A binder for this site on the DUF1566 domain-containing protein from Aeromonas sobria faces a mixed chemical problem: it must cover hydrophobic side chains on helices and loops without leaving the polar groups between them unpaired. All structures and binding outcomes here come from computation, not from measurement.

Target sequence: NAEAKLTVTYLSIGDFTPPVKGMGWNDADAYCKGLTPPGRLPTAFELQSLFINSTSATAIDQTNYEMCNTYGWPLYNKCGGGTNWYWTIQNTTTSQTTHYIVSMLSGSSKANLSSDSDPLNTTCIH

Starting nanobody: QVQLVESGGGLVQAGGSLRLSCAASGSLLNVLSVGWYRQAPGKQRELVAVILGGGKLKYADSVEGRSTISSDNAKNTVYLQLSSLKPEDTAVYYCNAIIFDEERDLDVQYYWGQGTQVTVSS

A model of the two together, with the target as the first chain:
């Protein structure tokens, strides 16, 4: 029985690689693993921590454009982006071929049930 | 399951001070934020103060300079020190934690305490 401690998680912009647009999940996974040093796709929690810690949001679903306006991260029709959604490393509970995604407009997460081929945004963590 | 239990509310004269406590228990992994909100009669619940990652603190304009949020992580407790209290600070104060639950389909869970009443008399 782990004795849980109340600790607020801290991740900041510098813990993540500059984002790349327009990748399906398999390409995104390979991209992160191919970095020097090798990285990985973030978890949904890690992206949500980044969103909360790097913007003025104090909660998930507090929409703002600061990921773009302050840091240059692509969002839908902002900073060159075609989507707000970023890939995570986490498979959905129903399939090894679909993954969770996080909006960096709001920090919200969801299962991306349509396709791992969707051209979403990619950032990596080491 | 996470439980949040507030204490420290009460009746206080204007100009006075109170220290509110929020004891947290349960599965406290992957905490995104912890903080305090309040709700006065007939008004919507509003942020008072929150602890974010990296030691970042945020306060509502209405309490900035008159409040301090802190935590004692060894005791799983978050504190809100209120000073120079005004009648408009009268409200039920709620502790809040935003926690990512890996066992619940990677969903974000919002946990609220039952609230503690603060009443500031003129």
């Amino acid at each position: 029985n782990a004795e849980a401690k109340l600790t607020v998680t801290y991740l900041s912009i510098g813990d993540f690689t500059p984002p790349v647009k327009g990748m399906g999940w398999n390409d995104a996974d390979a991209y992160c693993k191919g970095l020097t040093p090798p990285g990985r796709l973030p978890t949904a929690f890690e992206l949500q921590s980044l969103f909360i810690n790097s913007t003025s949001a104090t909660a998930i679903d507090q929409t703002n454009y600061e990921m773009c306006n302050t840091y240059g991260w692509p969002l839908y029709n902002k900073c060159g982006g075609g989507t707000n959604w970023y890939w995570t490393i986490q498979n959905t509970t129903t399939s090894q071929t679909t993954h969770y995604i996080v909006s960096m407009l709001s920090g919200s997460s969801k299962a991306n049930l349509s396709s791992d081929s969707d051209p979403l945004n990619t950032t990596c963590i080491h | 399951q996470v439980q949040l239990v507030e204490s420290g509310g009460g009746l206080v004269q204007a100009g006075g001070s109170l220290r509110l406590s929020c004891a947290a228990s349960g599965s406290l992994l992957n905490v995104l934020s912890v903080g305090w909100y309040r709700q006065a009669p007939g008004k919507q619940r509003e942020l008072v103060a929150v602890i974010l990652g990296g030691g970042k603190l945020k306060y509502a304009d209405s309490v900035e300079g008159r409040s301090t949020i802190s935590s004692d992580n060894a005791k799983n407790t978050v504190y809100l020190q209120l000073s120079s209290l005004k009648p408009e600070d009268t409200a039920v104060y709620y502790c809040n934690a935003i926690i990512f639950d890996e066992e619940r389909d990677l969903d974000v869970q919002y946990y609220w305490g039952q609230g503690t009443q603060v009443t500031v008399s003129s």

Each chain is numbered sequentially, with no antibody scheme. Every variant makes its substitutions in the current lead, the best binder so far.

What does G26F+L32M+D105N do, when G26 grazes target A4, L32 rests against target F45, Q48, S49 and I60, and D105 hydrogen-bonds to target T93 and Y100?

The variant ranks lower and is dropped. It yields no reliable model of the complex, so neither contacts nor any single substitution can be blamed.

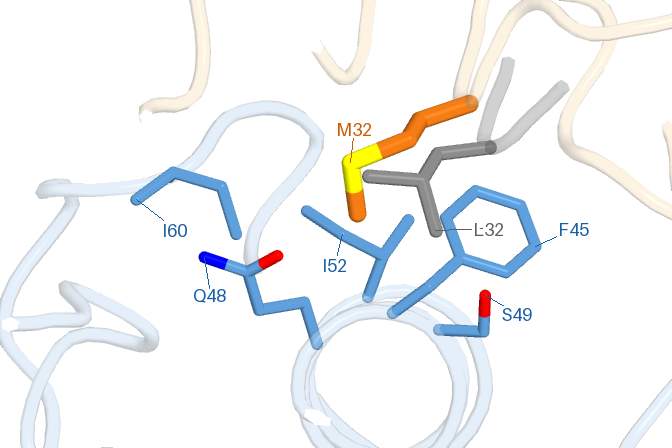
L32M beside target F45, Q48, S49 and I60, with the old side chain gray, the new one orange and target residues blue. These views use one predicted model apiece and draw its polar contacts as dashes; the description keeps to bonds found in a majority of the models.

In CDR3, L106 lies against target Q90 and Y100. How does L106Y fare?

Computed binding goes up, making this the current lead. Tyrosine touches the same residues. Its ring may suit target Y100, but the contacts show no clear cause.

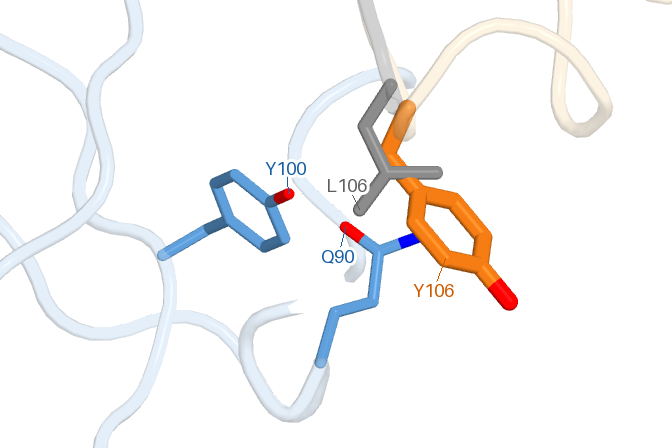
L106Y with target Q90 and Y100.

What follows from L52F, at a CDR2 leucine that touches target T58?

It is predicted to bind far more weakly and is discarded. No dependable bound structure emerges, though a rigid ring may fit poorly here.

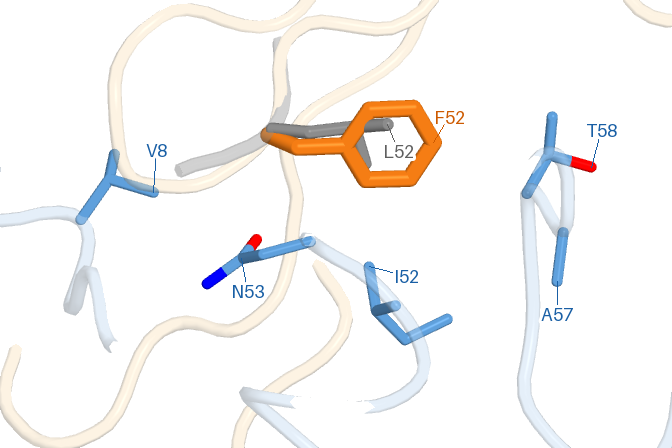
L52F near target I52, N53 and T58.

And if that same leucine against target T58 undergoes L52K?

This variant ranks higher and becomes the current lead. Lysine touches target I52 and T58 and hydrogen-bonds to the target backbone at I52, T55 and A57. Its flexible chain probably delivers the charged amine to carbonyl oxygens where a helix gives way to a loop.

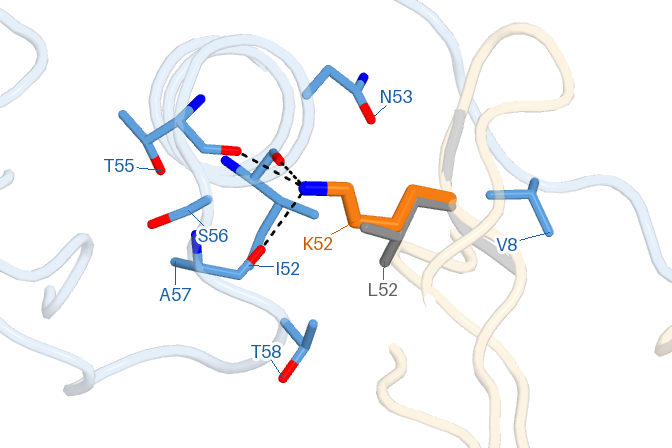
L52K among target I52, T55, A57 and T58.

In CDR1, S33 skims target V8 and T58 while V34 touches target L6. Binder Y106 contacts target Q90 and Y100, its backbone bonding to target S109. What comes of S33A+V34L+Y106L?

The combination is predicted to bind more tightly and is carried forward, including the return to leucine at 106. Binder A33 and L106 keep their predecessors' contacts, while L34 reaches both target L6 and V8, and binder V31 leaves L6. The longer side chain at 34 may cover this hydrophobic patch better, but its contribution is not isolated.

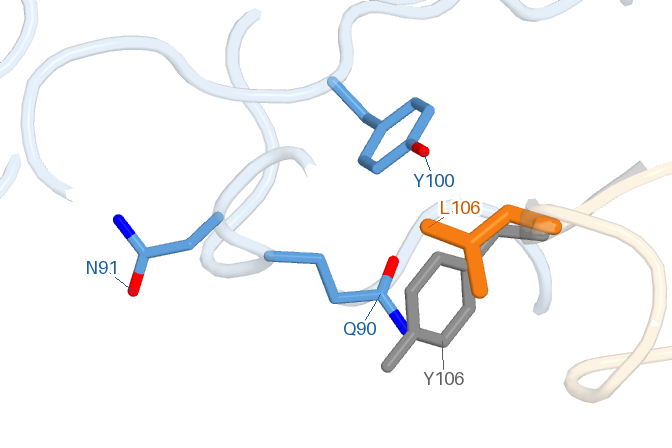
Y106L beside target Q90, N91 and Y100.

How does Y110L perform, given that this CDR3 tyrosine leans on target A59 and hydrogen-bonds to the backbone of target I60?

Computed binding goes down sharply, so tyrosine stays. Leucine makes no lasting target contact, although binder L32 gains target I52. Losing the tyrosine's reach and hydroxyl is the likely cost.

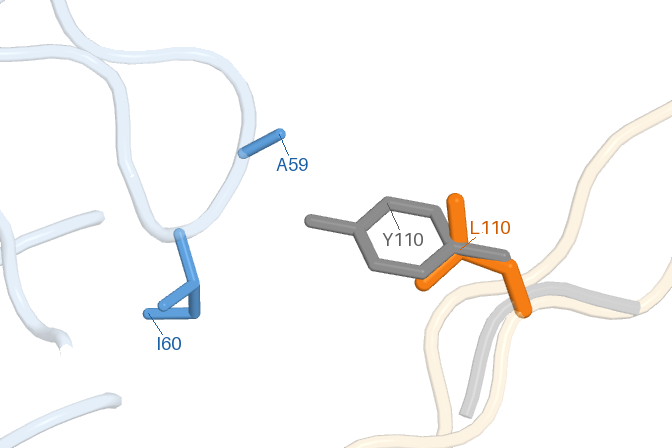
L110 and the Y110 it replaces, next to target A59 and I60.

Binder L28 touches target L6, F100 covers target A44, F45 and Q48, and V108 meets target I60. Where does L28I+F100Y+V108L rank?

It ranks about level, leaving the current lead in place. Binder I28 keeps L6, the new tyrosine keeps only F45, and L108 adds Q48, while binder N73 gains a hydrogen bond to target T7. Gains and losses may cancel.

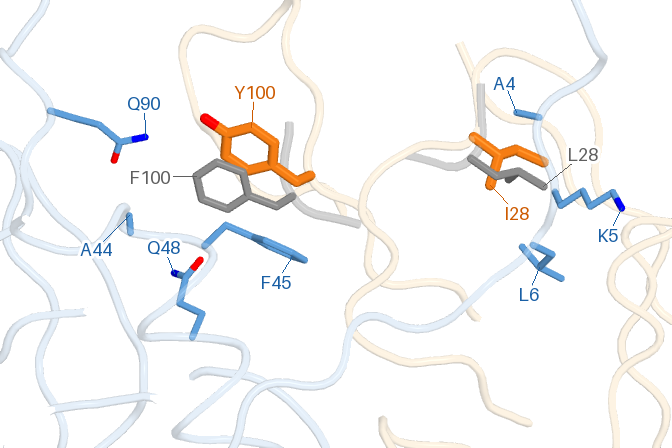
F100Y and L28I with target L6, A44, F45 and Q48.

What about L29P+G53T+V108F, where L29 has no stable partner, the G53 backbone hydrogen-bonds to target N53, and V108 touches target I60?

The set is predicted to be severely damaging and is rejected. Binder P29 remains unengaged, F108 keeps I60, T53 meets target S49, and G54 takes over the bond to N53. However, binder L32 loses S49, and V31 loses target V8 and its backbone pairing with target T9. Added bulk at 53 or proline's rigidity could be displacing CDR1.

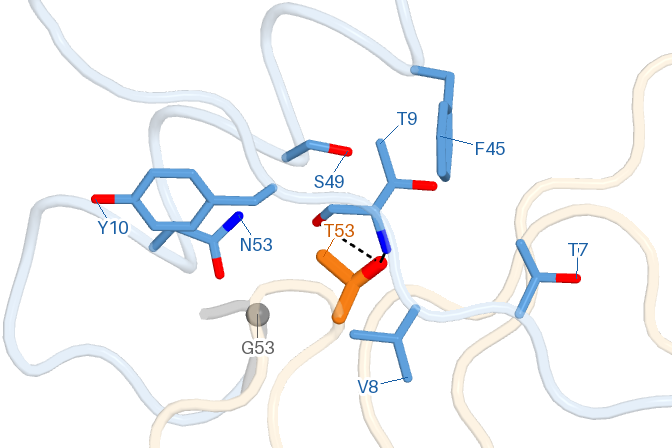
G53T amid target V8, T9, S49 and N53.

Binder V31 touches target V8 and pairs with the T9 backbone, D105 bonds to target Y100, and Y110 engages target A59 and I60. What does V31I+D105E+Y110R bring?

It is predicted to bind more weakly and is set aside. Binder I31 adds target L6, but E105 only brushes Y100 and R110 scarcely reaches A59. The lost hydrogen bonds, perhaps chiefly that to I60, may outweigh the extra packing.

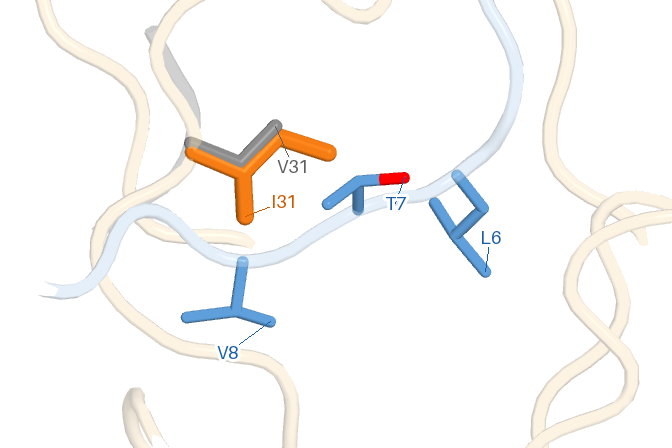
V31I alongside target L6, T7 and V8.

What happens with L34E+G53M+Y110F, when L34 covers target L6 and V8, G53 bonds to target N53, and Y110 engages target A59 and I60?

The variant ranks far lower and is not kept. With no trustworthy complex, the cause is unresolved: charge on a hydrophobic patch, crowding at 53 and a missing hydroxyl are all plausible.

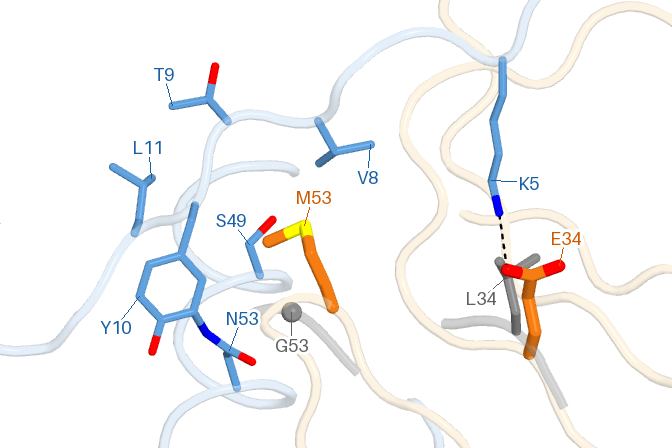
G53M and L34E with target V8, T9, S49 and N53.

How does G53I fare alone, replacing the glycine whose backbone bonds to target N53?

Computed binding goes down, and glycine remains. Isoleucine preserves the bond and adds target F45 and S49, but binder V31 and L34 both lose target V8, and the backbone pairing with target T9 disappears. As in the threonine variant, a side chain here seems to push CDR1 out of position.

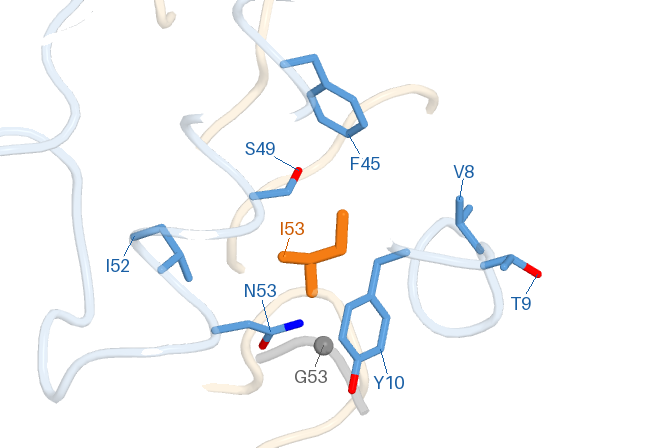
G53I among target V8, T9, F45, S49 and N53.

Binder D105 hydrogen-bonds to target Y100. What is the effect of D105Y?

It is predicted to be advantageous and joins the current lead. The new tyrosine has no persistent target contact, binder L32 loses target I60, and binder L106 loses target Q90. These contacts do not explain the gain.

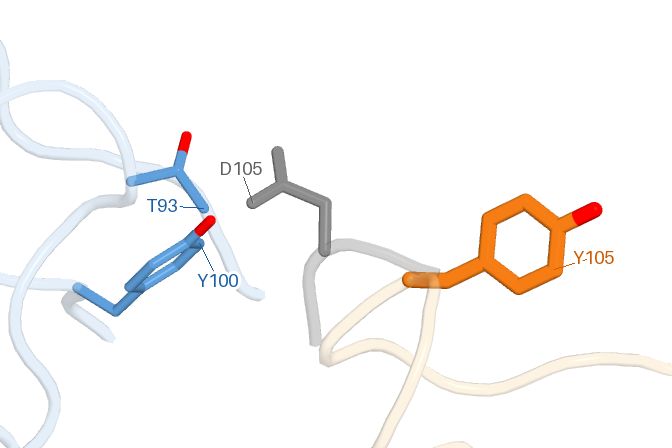
D105Y near target T93 and Y100.

Binder K52 bonds to the target backbone at I52, T55 and A57, F100 covers target A44, F45 and Q48, and D107 bonds to target S109. How does K52R+F100W+D107N compare?

It is predicted to bind much more weakly and is dropped. Arginine still touches I52 but bonds only to T55 and A57, tryptophan retains only F45, and asparagine merely grazes Q48 and S109. Binder L32 regains target I60, and N73 pairs with the backbone of target L6. Each substituted position loses something, so the penalty may be shared.

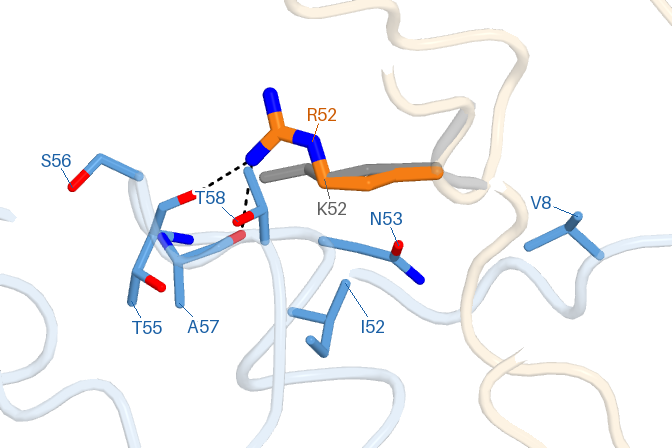
K52R with target I52, T55 and A57.

What does D107Y do on its own, at the aspartate that hydrogen-bonds to target S109?

The variant ranks lower, so aspartate is retained. Tyrosine finds no steady partner, though binder L32 picks up target I52. Losing the bond to the serine probably accounts for the decline.

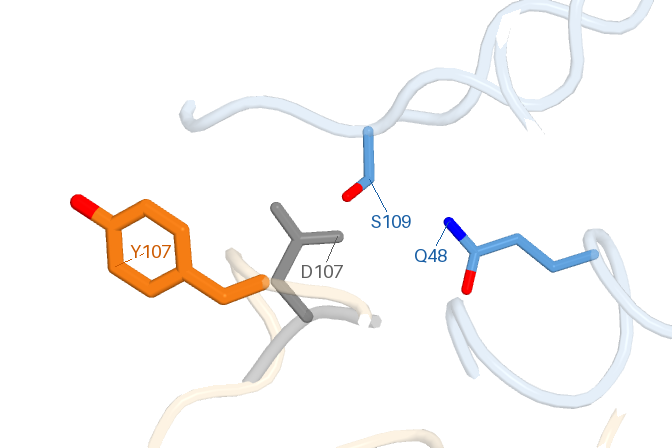
D107Y beside target Q48 and S109.

Binder Y110 still hydrogen-bonds to the backbone of target I60. What results from Y110T?

Computed binding goes down steeply, and the current lead stands. Threonine holds no stable target contact. It has a hydroxyl but, like leucine, is probably too short to span the gap.

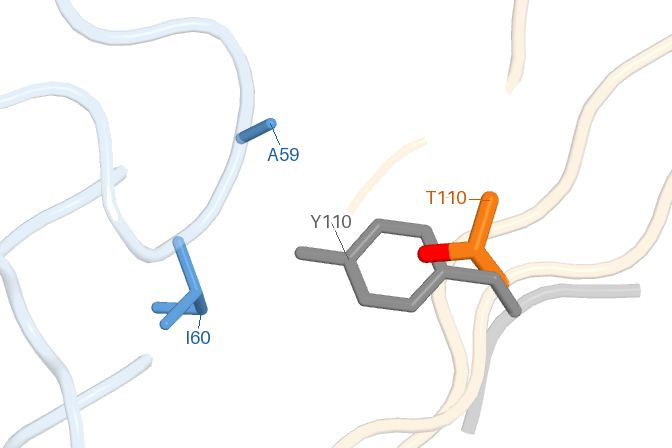
Y110T near target A59 and I60.

Where does L34V+G54S+V108L land, given that L34 covers target L6 and V8, G54 skims target Y10, and V108 touches target I60?

It ranks far lower and is discarded. Binder S54 contacts target Y10 and N53, bonding to the latter through its backbone, and L108 keeps I60, but V34 hardly reaches L6 or V8. Thinner hydrophobic cover would fit the earlier V34L result, although neither variant separates that position from the others.

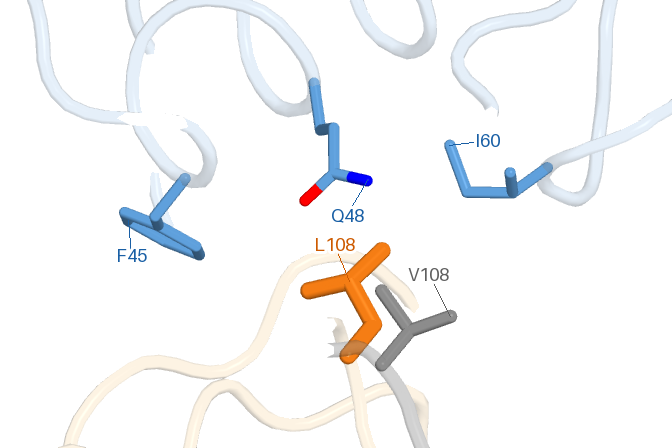
V108L with target F45, Q48 and I60.

The best design overall carries S33A+V34L+L52K+D105Y. It ranks far higher than the start, and its interface is modelled with confidence.

Final sequence: QVQLVESGGGLVQAGGSLRLSCAASGSLLNVLALGWYRQAPGKQRELVAVIKGGGKLKYADSVEGRSTISSDNAKNTVYLQLSSLKPEDTAVYYCNAIIFDEERYLDVQYYWGQGTQVTVSS

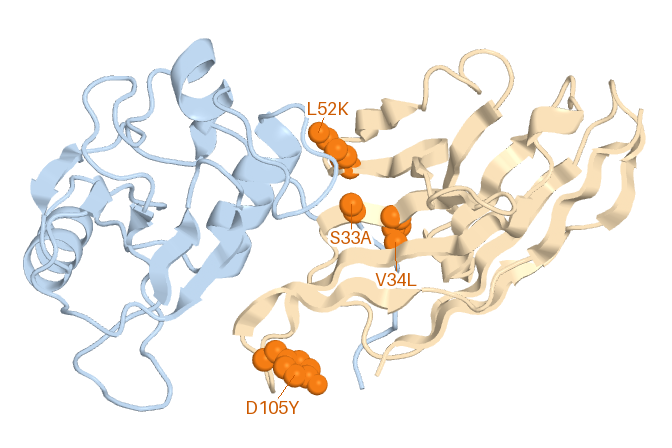
The final complex, with the target pale blue, the binder pale orange and side chains that differ from the start as orange spheres.

The predictions favor a binder that combines hydrophobic cover with hydrogen bonds to the target backbone. The clearest preferences are lysine at 52, reaching target I52, T55 and A57, and tyrosine at 110, reaching target I60. Glycine at 53 appears to let V31 pair with target T9, and aspartate at 107 suits target S109. Tyrosine at 105 is favored without an evident reason.

Less directly, the models support aliphatic residues at binder 28, 31 and 34 over target L6 and V8, with binder L32 and F100 against the helix bearing target F45. They argue against phenylalanine at 52, bulk at 53, tyrosine at 107 and shorter side chains at 110, and against adding local contacts at the expense of CDR1's backbone pairing.